The target is a Knr4/Smi1-like domain-containing protein.

Target sequence: MTDMFLEKFRALVPKYLEDEWQEEDGLPADELDAALAEHQFQVPPVLREFYLAVGGCEDIMEAYHYFWDPEELEVDDEGFLMFLEDEEEQFTWGFRVGDLSVPDPIVYRRNNARGQWKSEEGTFSEFVFDMFEWAFNDEDED

Starting minibinder sequence: SEERERFEREVARLLRILERRLERIERILEEMREKGVSPYSSYPPRPYYPPGSPPHLLRRYKYLRRRARQTLRELIELLESQ

Predicted structure:
């Protein structure tokens, strides 16, 4: 069941950047796993596959919202593993720590001013593909 | 001690994060220079700019700069809590 989403995440590069996927667009597995091993939690397989596929591609990682690097991952005071934030740090996205054993967990969003987490009602893979489709699909009205 | 080892690992983690952010800042500044983008430029606020465009490069630079400063502050606080 490893590599379930890897090829689909790699495809973000040719689809949205009009460039061929290159090996340096992903993070090397040994460096990624070393960075993840420093944490007191394990990341879901889907997030690991995301980093393997595009974690070295700044044009994807920072295209719209800003994905955190593996070393930057941390759990907040309310038990959410945070992995993404908007440019102005108004919103943060994360997983419930109780869901970290799920291969592709539901994504939650925190309004940072209000401190409340709300479900995005989609898994990480669904959320990521929907986010990029929205972000890169400028509504070209002919 | 175990406590000391955890402290040293956290310091090392924050230093690696800071180093990566500085490396990205260097790359972004070089690309901005190549494309004639000033760090002092101003652009209309929009939810999205194409990757590599002048306003996107500036947006990334400002974000990375802010996050690097925050990482440095966290490191200072950790060292002062020793």
């Amino acid at each position: 069941m490893t590599d379930m989403f890897l090829e689909k995440f790699r495809a973000l590069v040719p689809k949205y950047l009009e460039d061929e996927w290159q090996e340096e667009d992903g993070l090397p597995a040994d460096e990624l796993d070393a960075a993840l091993a420093e944490h007191q939690f394990q990341v879901p397989p889907v997030l690991r596959e995301f980093y393997l596929a595009v974690g070295g591609c700044e044009d994807i990682m920072e295209a719209y919202h800003y994905f955190w690097d593996p070393e930057e991952l941390e759990v907040d005071d309310e038990g959410f593993l945070m992995f993404l934030e908007d440019e102005e740090e108004q919103f943060t996205w994360g997983f419930r720590v109780g869901d970290l054993s799920v291969p592709d967990p539901i994504v939650y969003r925190r309004n940072n001013a209000r401190g409340q987490w709300k479900s995005e009602e989609g898994t990480f893979s669904e959320f990521v593909f929907d986010m990029f489709e929205w972000a890169f699909n400028d509504e070209d009205e002919d | 001690s175990e406590e000391r080892e955890r402290f040293e690992r956290e310091v090392a983690r924050l230093l690696r994060i800071l180093e990566r952010r500085l490396e990205r800042i260097e790359r972004i500044l070089e690309e901005m220079r190549e494309k004639g983008v000033s760090p002092y430029s101003s652009y209309p606020p929009r939810p999205y700019y194409p990757p590599g465009s002048p306003p996107h490069l500036l947006r990334r630079y400002k974000y990375l700069r802010r996050r690097a400063r925050q990482t440095l502050r966290e490191l200072i606080e950790l060292l002062e809590s020793q």

All structures and binding outcomes here are computed predictions of the interface, and none has been tested by experiment.

The first design makes the edit R67Q in binder helix 2, and it is predicted to bind more weakly. Arg67 forms a salt bridge with target Glu85, whereas glutamine offers only a hydrogen bond to target Glu89. This acidic patch probably prefers a charged partner. The starting sequence remains the working design.

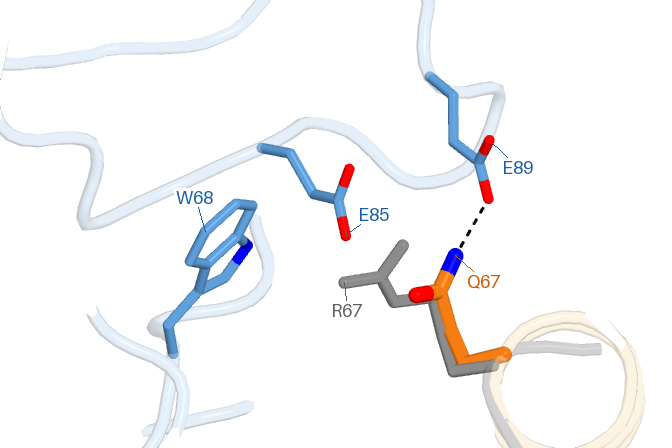
R67Q near target Trp68, Glu85 and Glu89, with the old side chain gray, the new one orange and target residues blue. Here and below, any dashes link polar atoms that lie close in one sampled model; some don't hold up in repeat predictions, and the text doesn't count them.

R16Q and R27L, both in helix 1, give a predicted loss. In the working design, Arg16 only grazes target Glu38, while Arg27 pairs with target Glu58. The variant cannot be placed reliably on the target. Removing positive charge is a plausible cause, though the two edits cannot be separated.

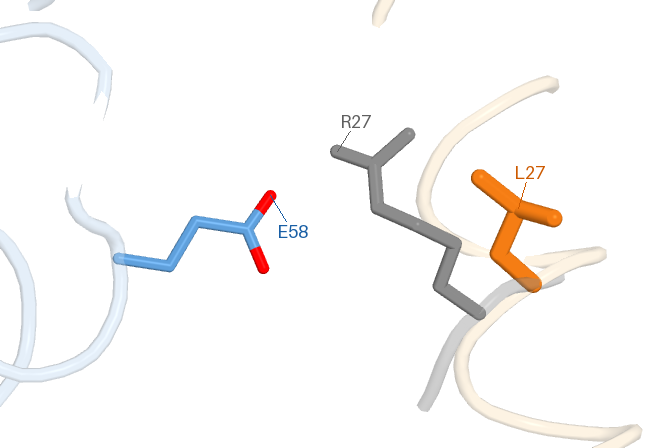
R27L beside target Glu58.

With Y63Q and Q70K in helix 2, the predicted effect is strongly negative. Binder Tyr63 rests against target Tyr66, Glu85 and Glu87 and hydrogen-bonds to Glu85, and binder Gln70 hydrogen-bonds to target Glu89. No dependable binding mode emerges. Glutamine lacks tyrosine's broad ring, which may matter, but Q70K could also contribute.

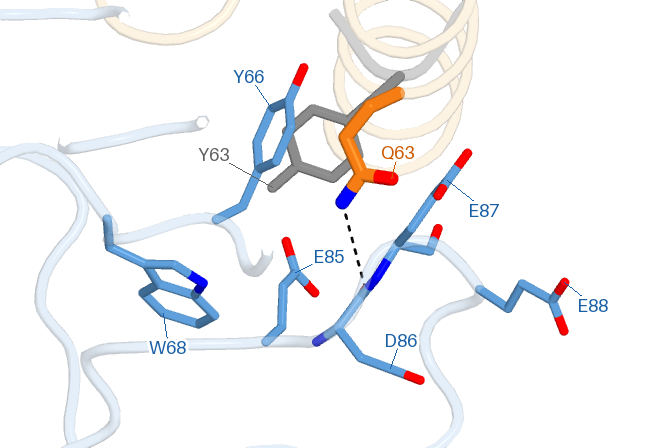
Y63Q among target Tyr66, Trp68, Glu85 and Glu87.

R59E reverses a charge in helix 2 and brings a large predicted gain. Arg59 packs against target Glu87 and forms a salt bridge with it. Glu59 keeps the packing and adds a hydrogen bond to target Tyr66, despite sitting near a like charge. Binder Arg66 now pairs with Glu87, and the binder's loop picks up contacts with target Trp134 and Ala135, although binder Arg60 loses target Glu58. The benefit may come from this wider rearrangement. R59E enters the working design.

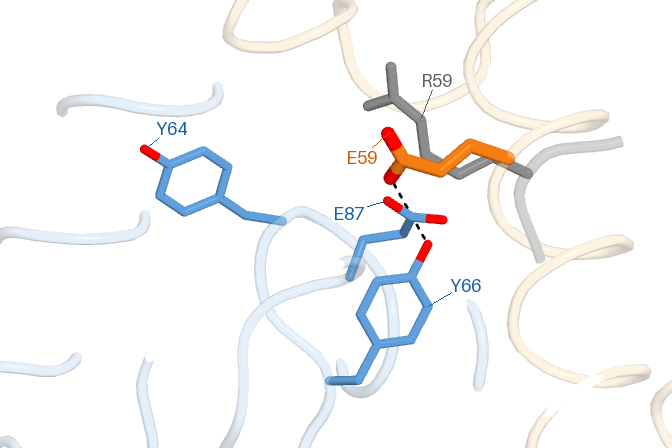
R59E with target Tyr64, Tyr66 and Glu87.

A design combining Y48L, E59G and L64E is predicted to bind far worse. Tyr48, in the binder's loop, lies against target Tyr64 and Trp134, and binder Leu64 just brushes target Glu62. The variant's placement is uncertain. Its edits remove a ring, give up Glu59's hydrogen bond for a helix-weakening glycine, and bring acid toward acid, any of which could hurt.

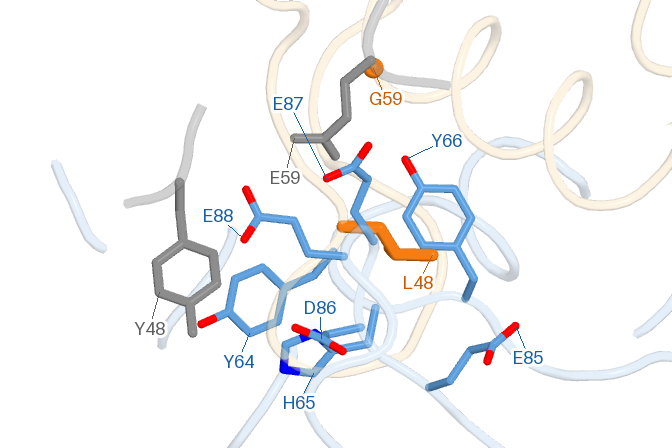
Y48L and E59G overlaid on the earlier pose, near target Tyr64, Tyr66 and Glu87.

The loop edit S41A leaves predicted binding about the same. Neither serine nor alanine makes lasting contact with the target, so the hydroxyl seems dispensable. A salt bridge appears between binder Arg67 and target Glu72 without evident benefit, and the edit is not kept.

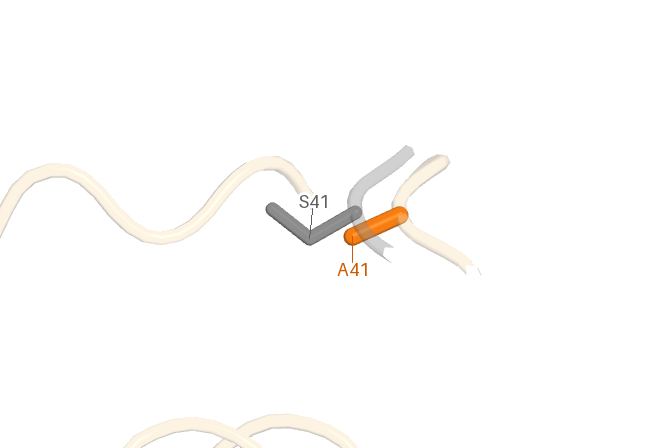
S41A, with no target residue close enough to draw.

For R27K with Y63K, the predicted effect is negative. Lys27 preserves the salt bridge to target Glu58. Lys63 packs against the same target residues as tyrosine, forms salt bridges with Glu85 and Glu89, and hydrogen-bonds to the backbone of Asp86 and Glu87. Binder Pro51 loses touch with target Ala135, but the contacts do not really explain the loss. Added polar contacts need not improve an interface.

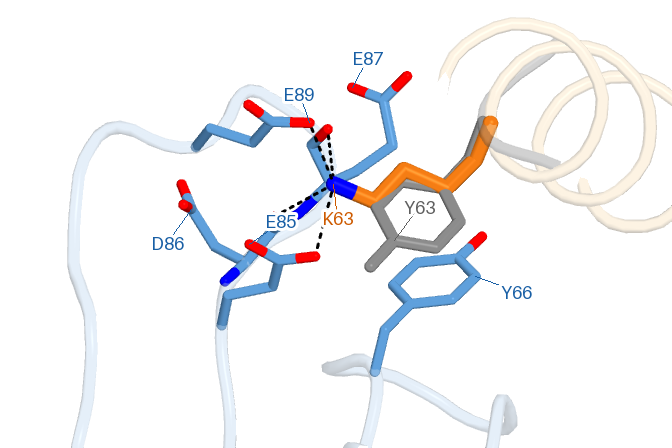
Y63K among target Tyr66, Glu85, Asp86, Glu87 and Glu89.

Together, R20E, R27P and Y63H produce a large predicted loss. Arg20 and Arg27 pair with target Glu71 and Glu58 in the working design, while the variant finds no trustworthy pose. Likely liabilities include an acid facing Glu71, a proline disturbing helix 1, and a smaller ring at binder position 63.

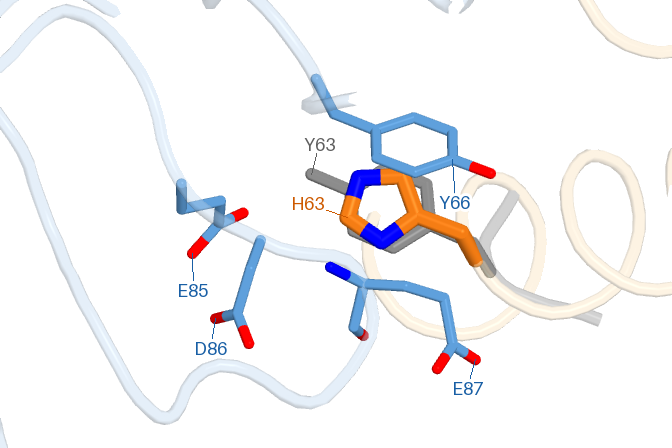
Y63H overlaid on the earlier pose, near target Tyr66, Glu85, Asp86 and Glu87.

R20L alone has a neutral predicted effect. Leucine trades the salt bridge with target Glu71 for packing against the same residue. Binder Arg13 and Arg67 gain salt bridges to target Glu74 and Glu72, perhaps compensating. This position evidently tolerates losing its charge, but the working design retains Arg20.

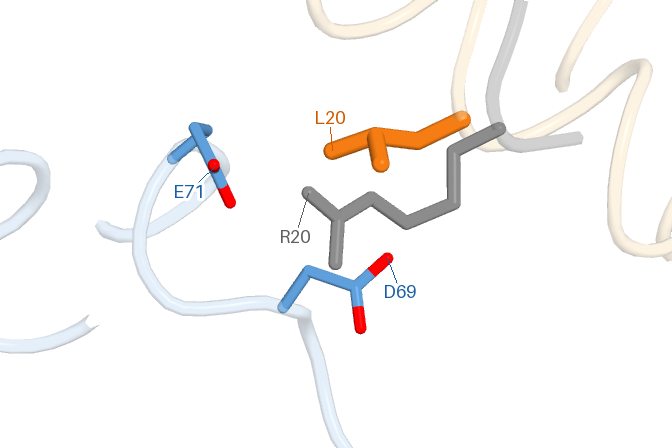
R20L beside target Asp69 and Glu71.

The design carrying only Y63M is predicted to bind much more weakly. Methionine is hydrophobic, but it has neither the flat ring that meets target Tyr66 nor the hydroxyl that can bond to target Glu85, and the complex no longer resolves convincingly. Here the loss belongs to one edit. Tyrosine's combination of shape and polarity seems important, consistent with the glutamine, lysine and histidine designs.

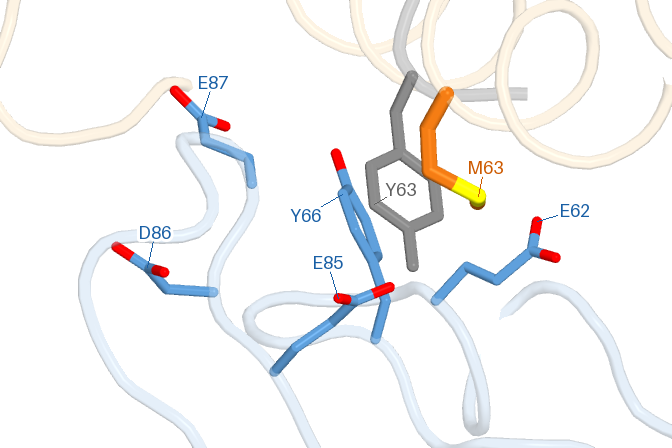
Y63M near target Glu62, Tyr66, Glu85 and Glu87.

Pairing E59R with L64T makes little predicted difference. Arg59 recovers its salt bridge to target Glu87 and gives up the hydrogen bond to target Tyr66, while Thr64, like leucine, hardly reaches target Glu62. Binder Tyr48 shifts from target Tyr64 and Trp134 to Phe136, and helix 1 gains salt bridges. Undoing R59E might be expected to cost more, so its value may depend on neighboring residues. The working design is unchanged.

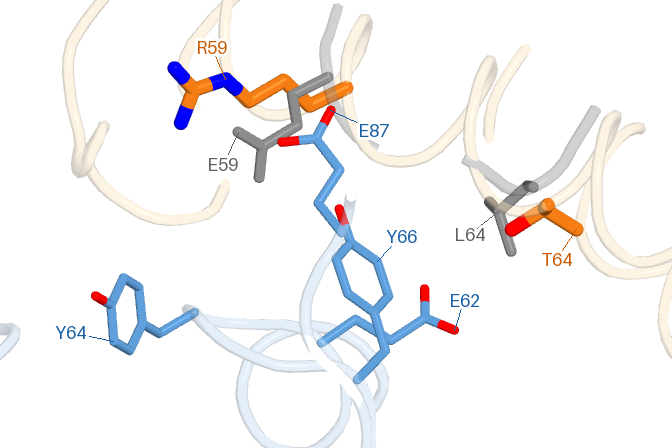
E59R and L64T with target Glu62, Tyr64, Tyr66 and Glu87.

R16M, R24P and R67S lead to a steep predicted loss, with no reliable bound arrangement. In the working design, Arg16 pairs with target Glu38 and Arg67 with target Glu85, while Arg24 bridges target Glu58, Glu62 and Asp69. All these charges vanish, and proline may also distort helix 1, so no single edit can be blamed.

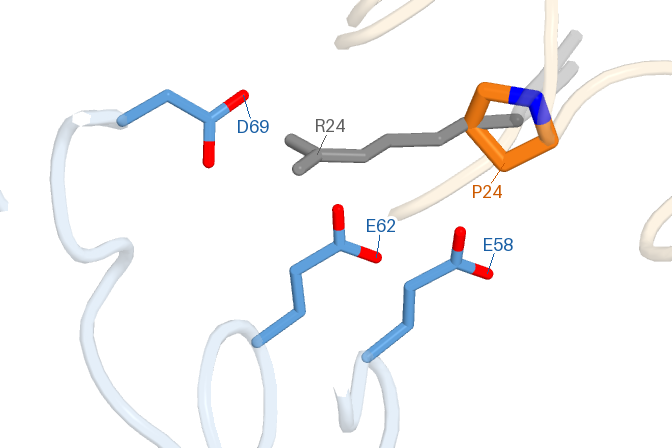
R24P overlaid on the earlier pose, near target Glu58, Glu62 and Asp69.

The predicted effect of R16N, L64K and R66K is also sharply negative. Binder Arg66 pairs with target Glu87 and Glu89 and hydrogen-bonds to the Glu87 backbone, a network that lysine's smaller charged group may not reproduce. Asn16 cannot form the salt bridge to target Glu38, and Lys64 adds charge where leucine made little contact. With the pose unresolved, their roles remain unclear.

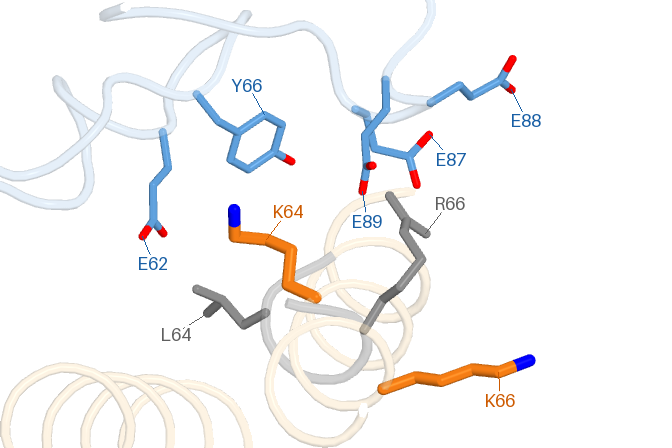
L64K and R66K overlaid on the earlier pose, near target Glu62, Tyr66, Glu87 and Glu89.

With L64H and R67K, the binder is predicted to bind more tightly. His64 packs against target Glu62 and hydrogen-bonds to it, where leucine only skimmed it. Lys67 keeps the salt bridge to target Glu85 and also reaches Glu89. Nearby, binder Arg60 exchanges target Asp59 for Glu58. Both new side chains appear suited to their acidic partners, and both join the working design without either earning sole credit.

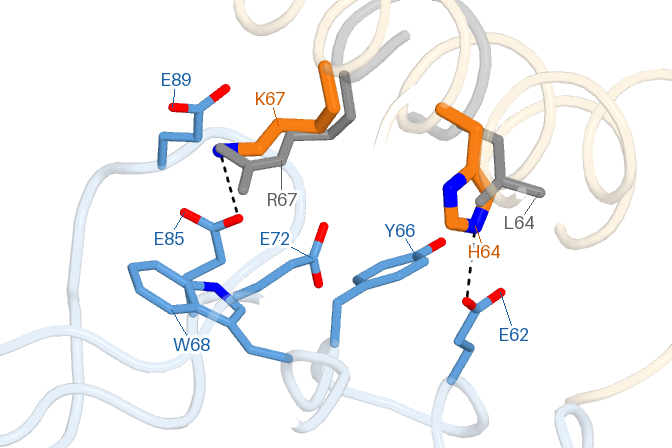
L64H and R67K with target Glu62, Tyr66, Glu85 and Glu89.

A design with Y48M, H64A and K67A is predicted to bind much worse. Binder Tyr48 now contacts target Tyr64, Trp134 and Ala135, including a backbone hydrogen bond to Ala135 that methionine's side chain could not supply. The alanines cannot reproduce the polar contacts with target Glu62, Glu85 and Glu89. These combined removals may explain why no credible pose is found.

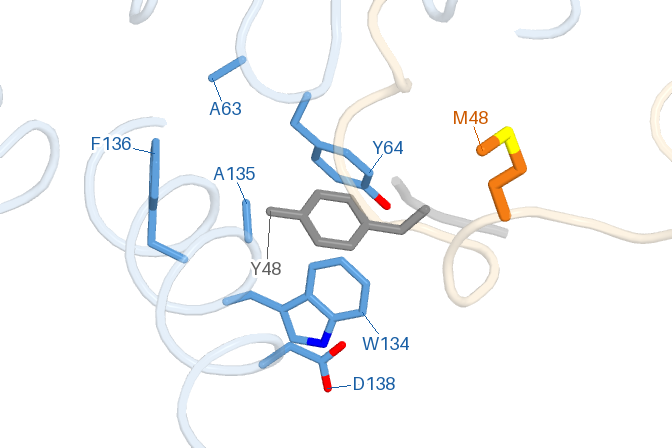
Y48M overlaid on the earlier pose, near target Tyr64, Trp134, Ala135 and Phe136.

Combining I17R, R27S and K67A results in a large predicted loss. Arg17 replaces isoleucine's packing on target Glu71 and Glu72 with a salt bridge to Glu72. Ser27 scarcely reaches target Glu58, and Ala67 has no stable contact. Binder Arg13, Glu59 and Arg66 lose interactions too, while binder Arg21 gains target Asp69. The new salt bridges apparently cannot offset weakening along both helices.

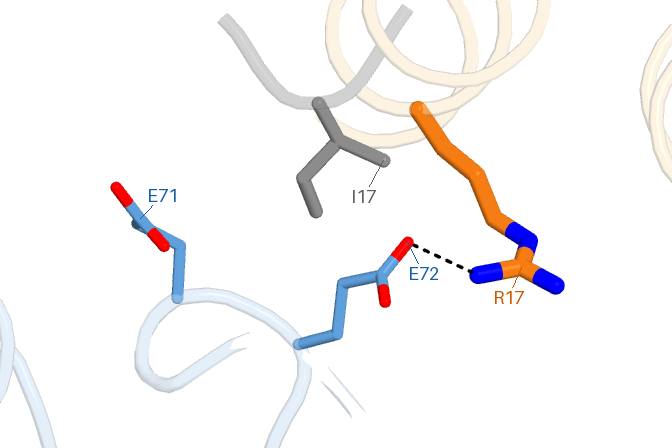
I17R beside target Glu71 and Glu72.

Y48I, P51V and E74R yield a predicted gain. In the loop, Ile48 keeps packing on target Tyr64 and Ala135, though the Trp134 contact and backbone hydrogen bond disappear. Val51 retains target Ala63 and Phe136 and adds Asp59. In helix 2, binder Glu74 has no persistent partner, whereas Arg74 forms a salt bridge with the target's own Glu74. Branched side chains in the loop and the new charge pair may each help. All three edits enter the working design.

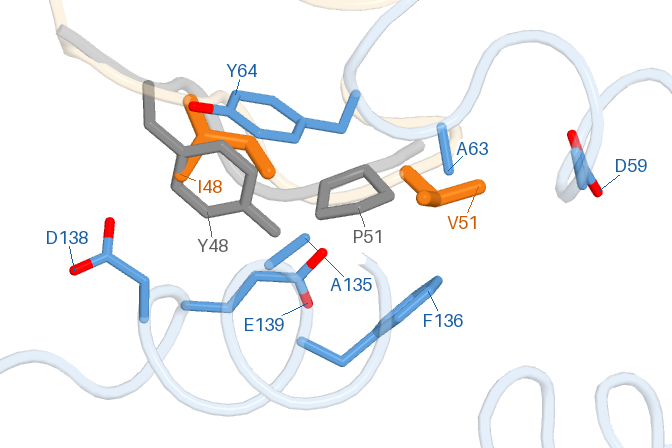
Y48I and P51V with target Asp59, Ala63, Tyr64, Ala135 and Phe136.

For I17L, R46N and K67M, the predicted effect is strongly negative, and the binder's position becomes uncertain. Ile17 packs on target Glu71 and Glu72, and leucine changes that shape. Binder Arg46 has no regular target contact. Met67 cannot form salt bridges with target Glu85 and Glu89, a plausible cause because every design that removes this charge fares worse.

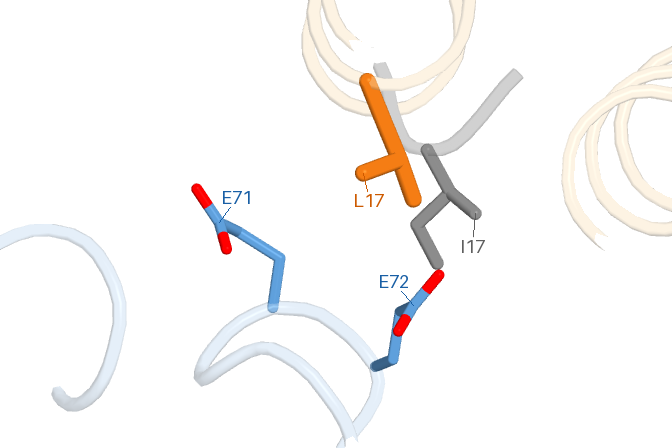
I17L beside target Glu71 and Glu72.

R69I in helix 2 produces no appreciable predicted change. Neither side chain engages the target steadily, which suggests that a positive charge matters mainly where it has a partner. The edit is not carried forward.

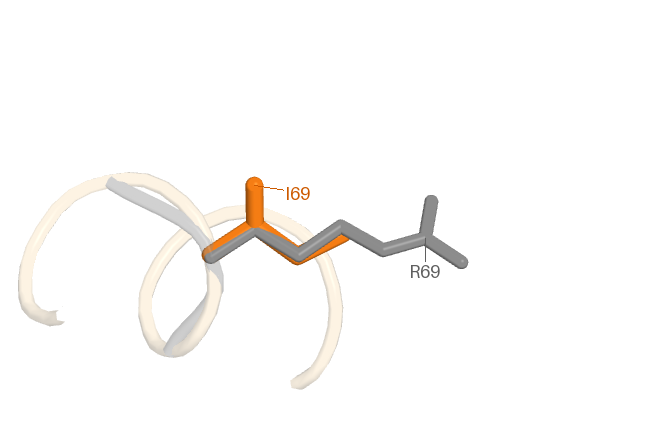
R69I, with no target residue near enough to draw.

The best design overall carries Y48I, P51V, R59E, L64H, R67K and E74R. It is predicted to bind far better than the starting design, with a confidently modelled interface.

Final sequence: SEERERFEREVARLLRILERRLERIERILEEMREKGVSPYSSYPPRPIYPVGSPPHLLERYKYHRRKARQTLRRLIELLESQ

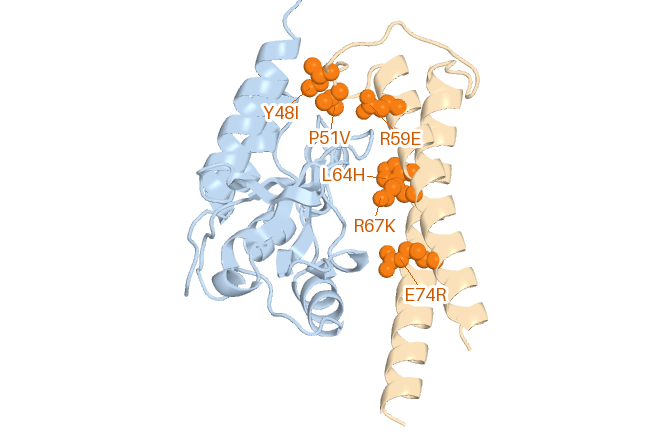
The final complex, with the target pale blue, the binder pale orange and side chains that differ from the start as orange spheres.

Against this acidic target, the predictions favor well-placed positive charges. In binder helix 1, Arg24 and Arg27 meet the target patch of Glu58, Glu62 and Asp69, and Arg16 reaches target Glu38. Binder Arg13, Ile17, Arg20 and Arg21 cover target Glu71, Glu72 and Glu74, with leucine tolerated at position 20. In helix 2, Arg60 engages target Glu58 and Glu62, Arg66 and Lys67 serve target Glu85, Glu87 and Glu89, and Arg74 pairs with target Glu74.

The predictions also favor shape and hydrogen bonding, above all from binder Tyr63 against target Tyr66 and Glu85. Binder His64 suits target Glu62, and binder Glu59 can bond to target Tyr66, although arginine does about as well alongside Thr64. In the loop, hydrophobic Ile48 and Val51 fit the target surface of Ala63, Tyr64, Ala135 and Phe136. The clearest things to avoid are replacing binder Tyr63 and neutralizing position 67. Helix prolines and the removal of several salt bridges at once also look unfavorable, though that evidence comes from combined edits.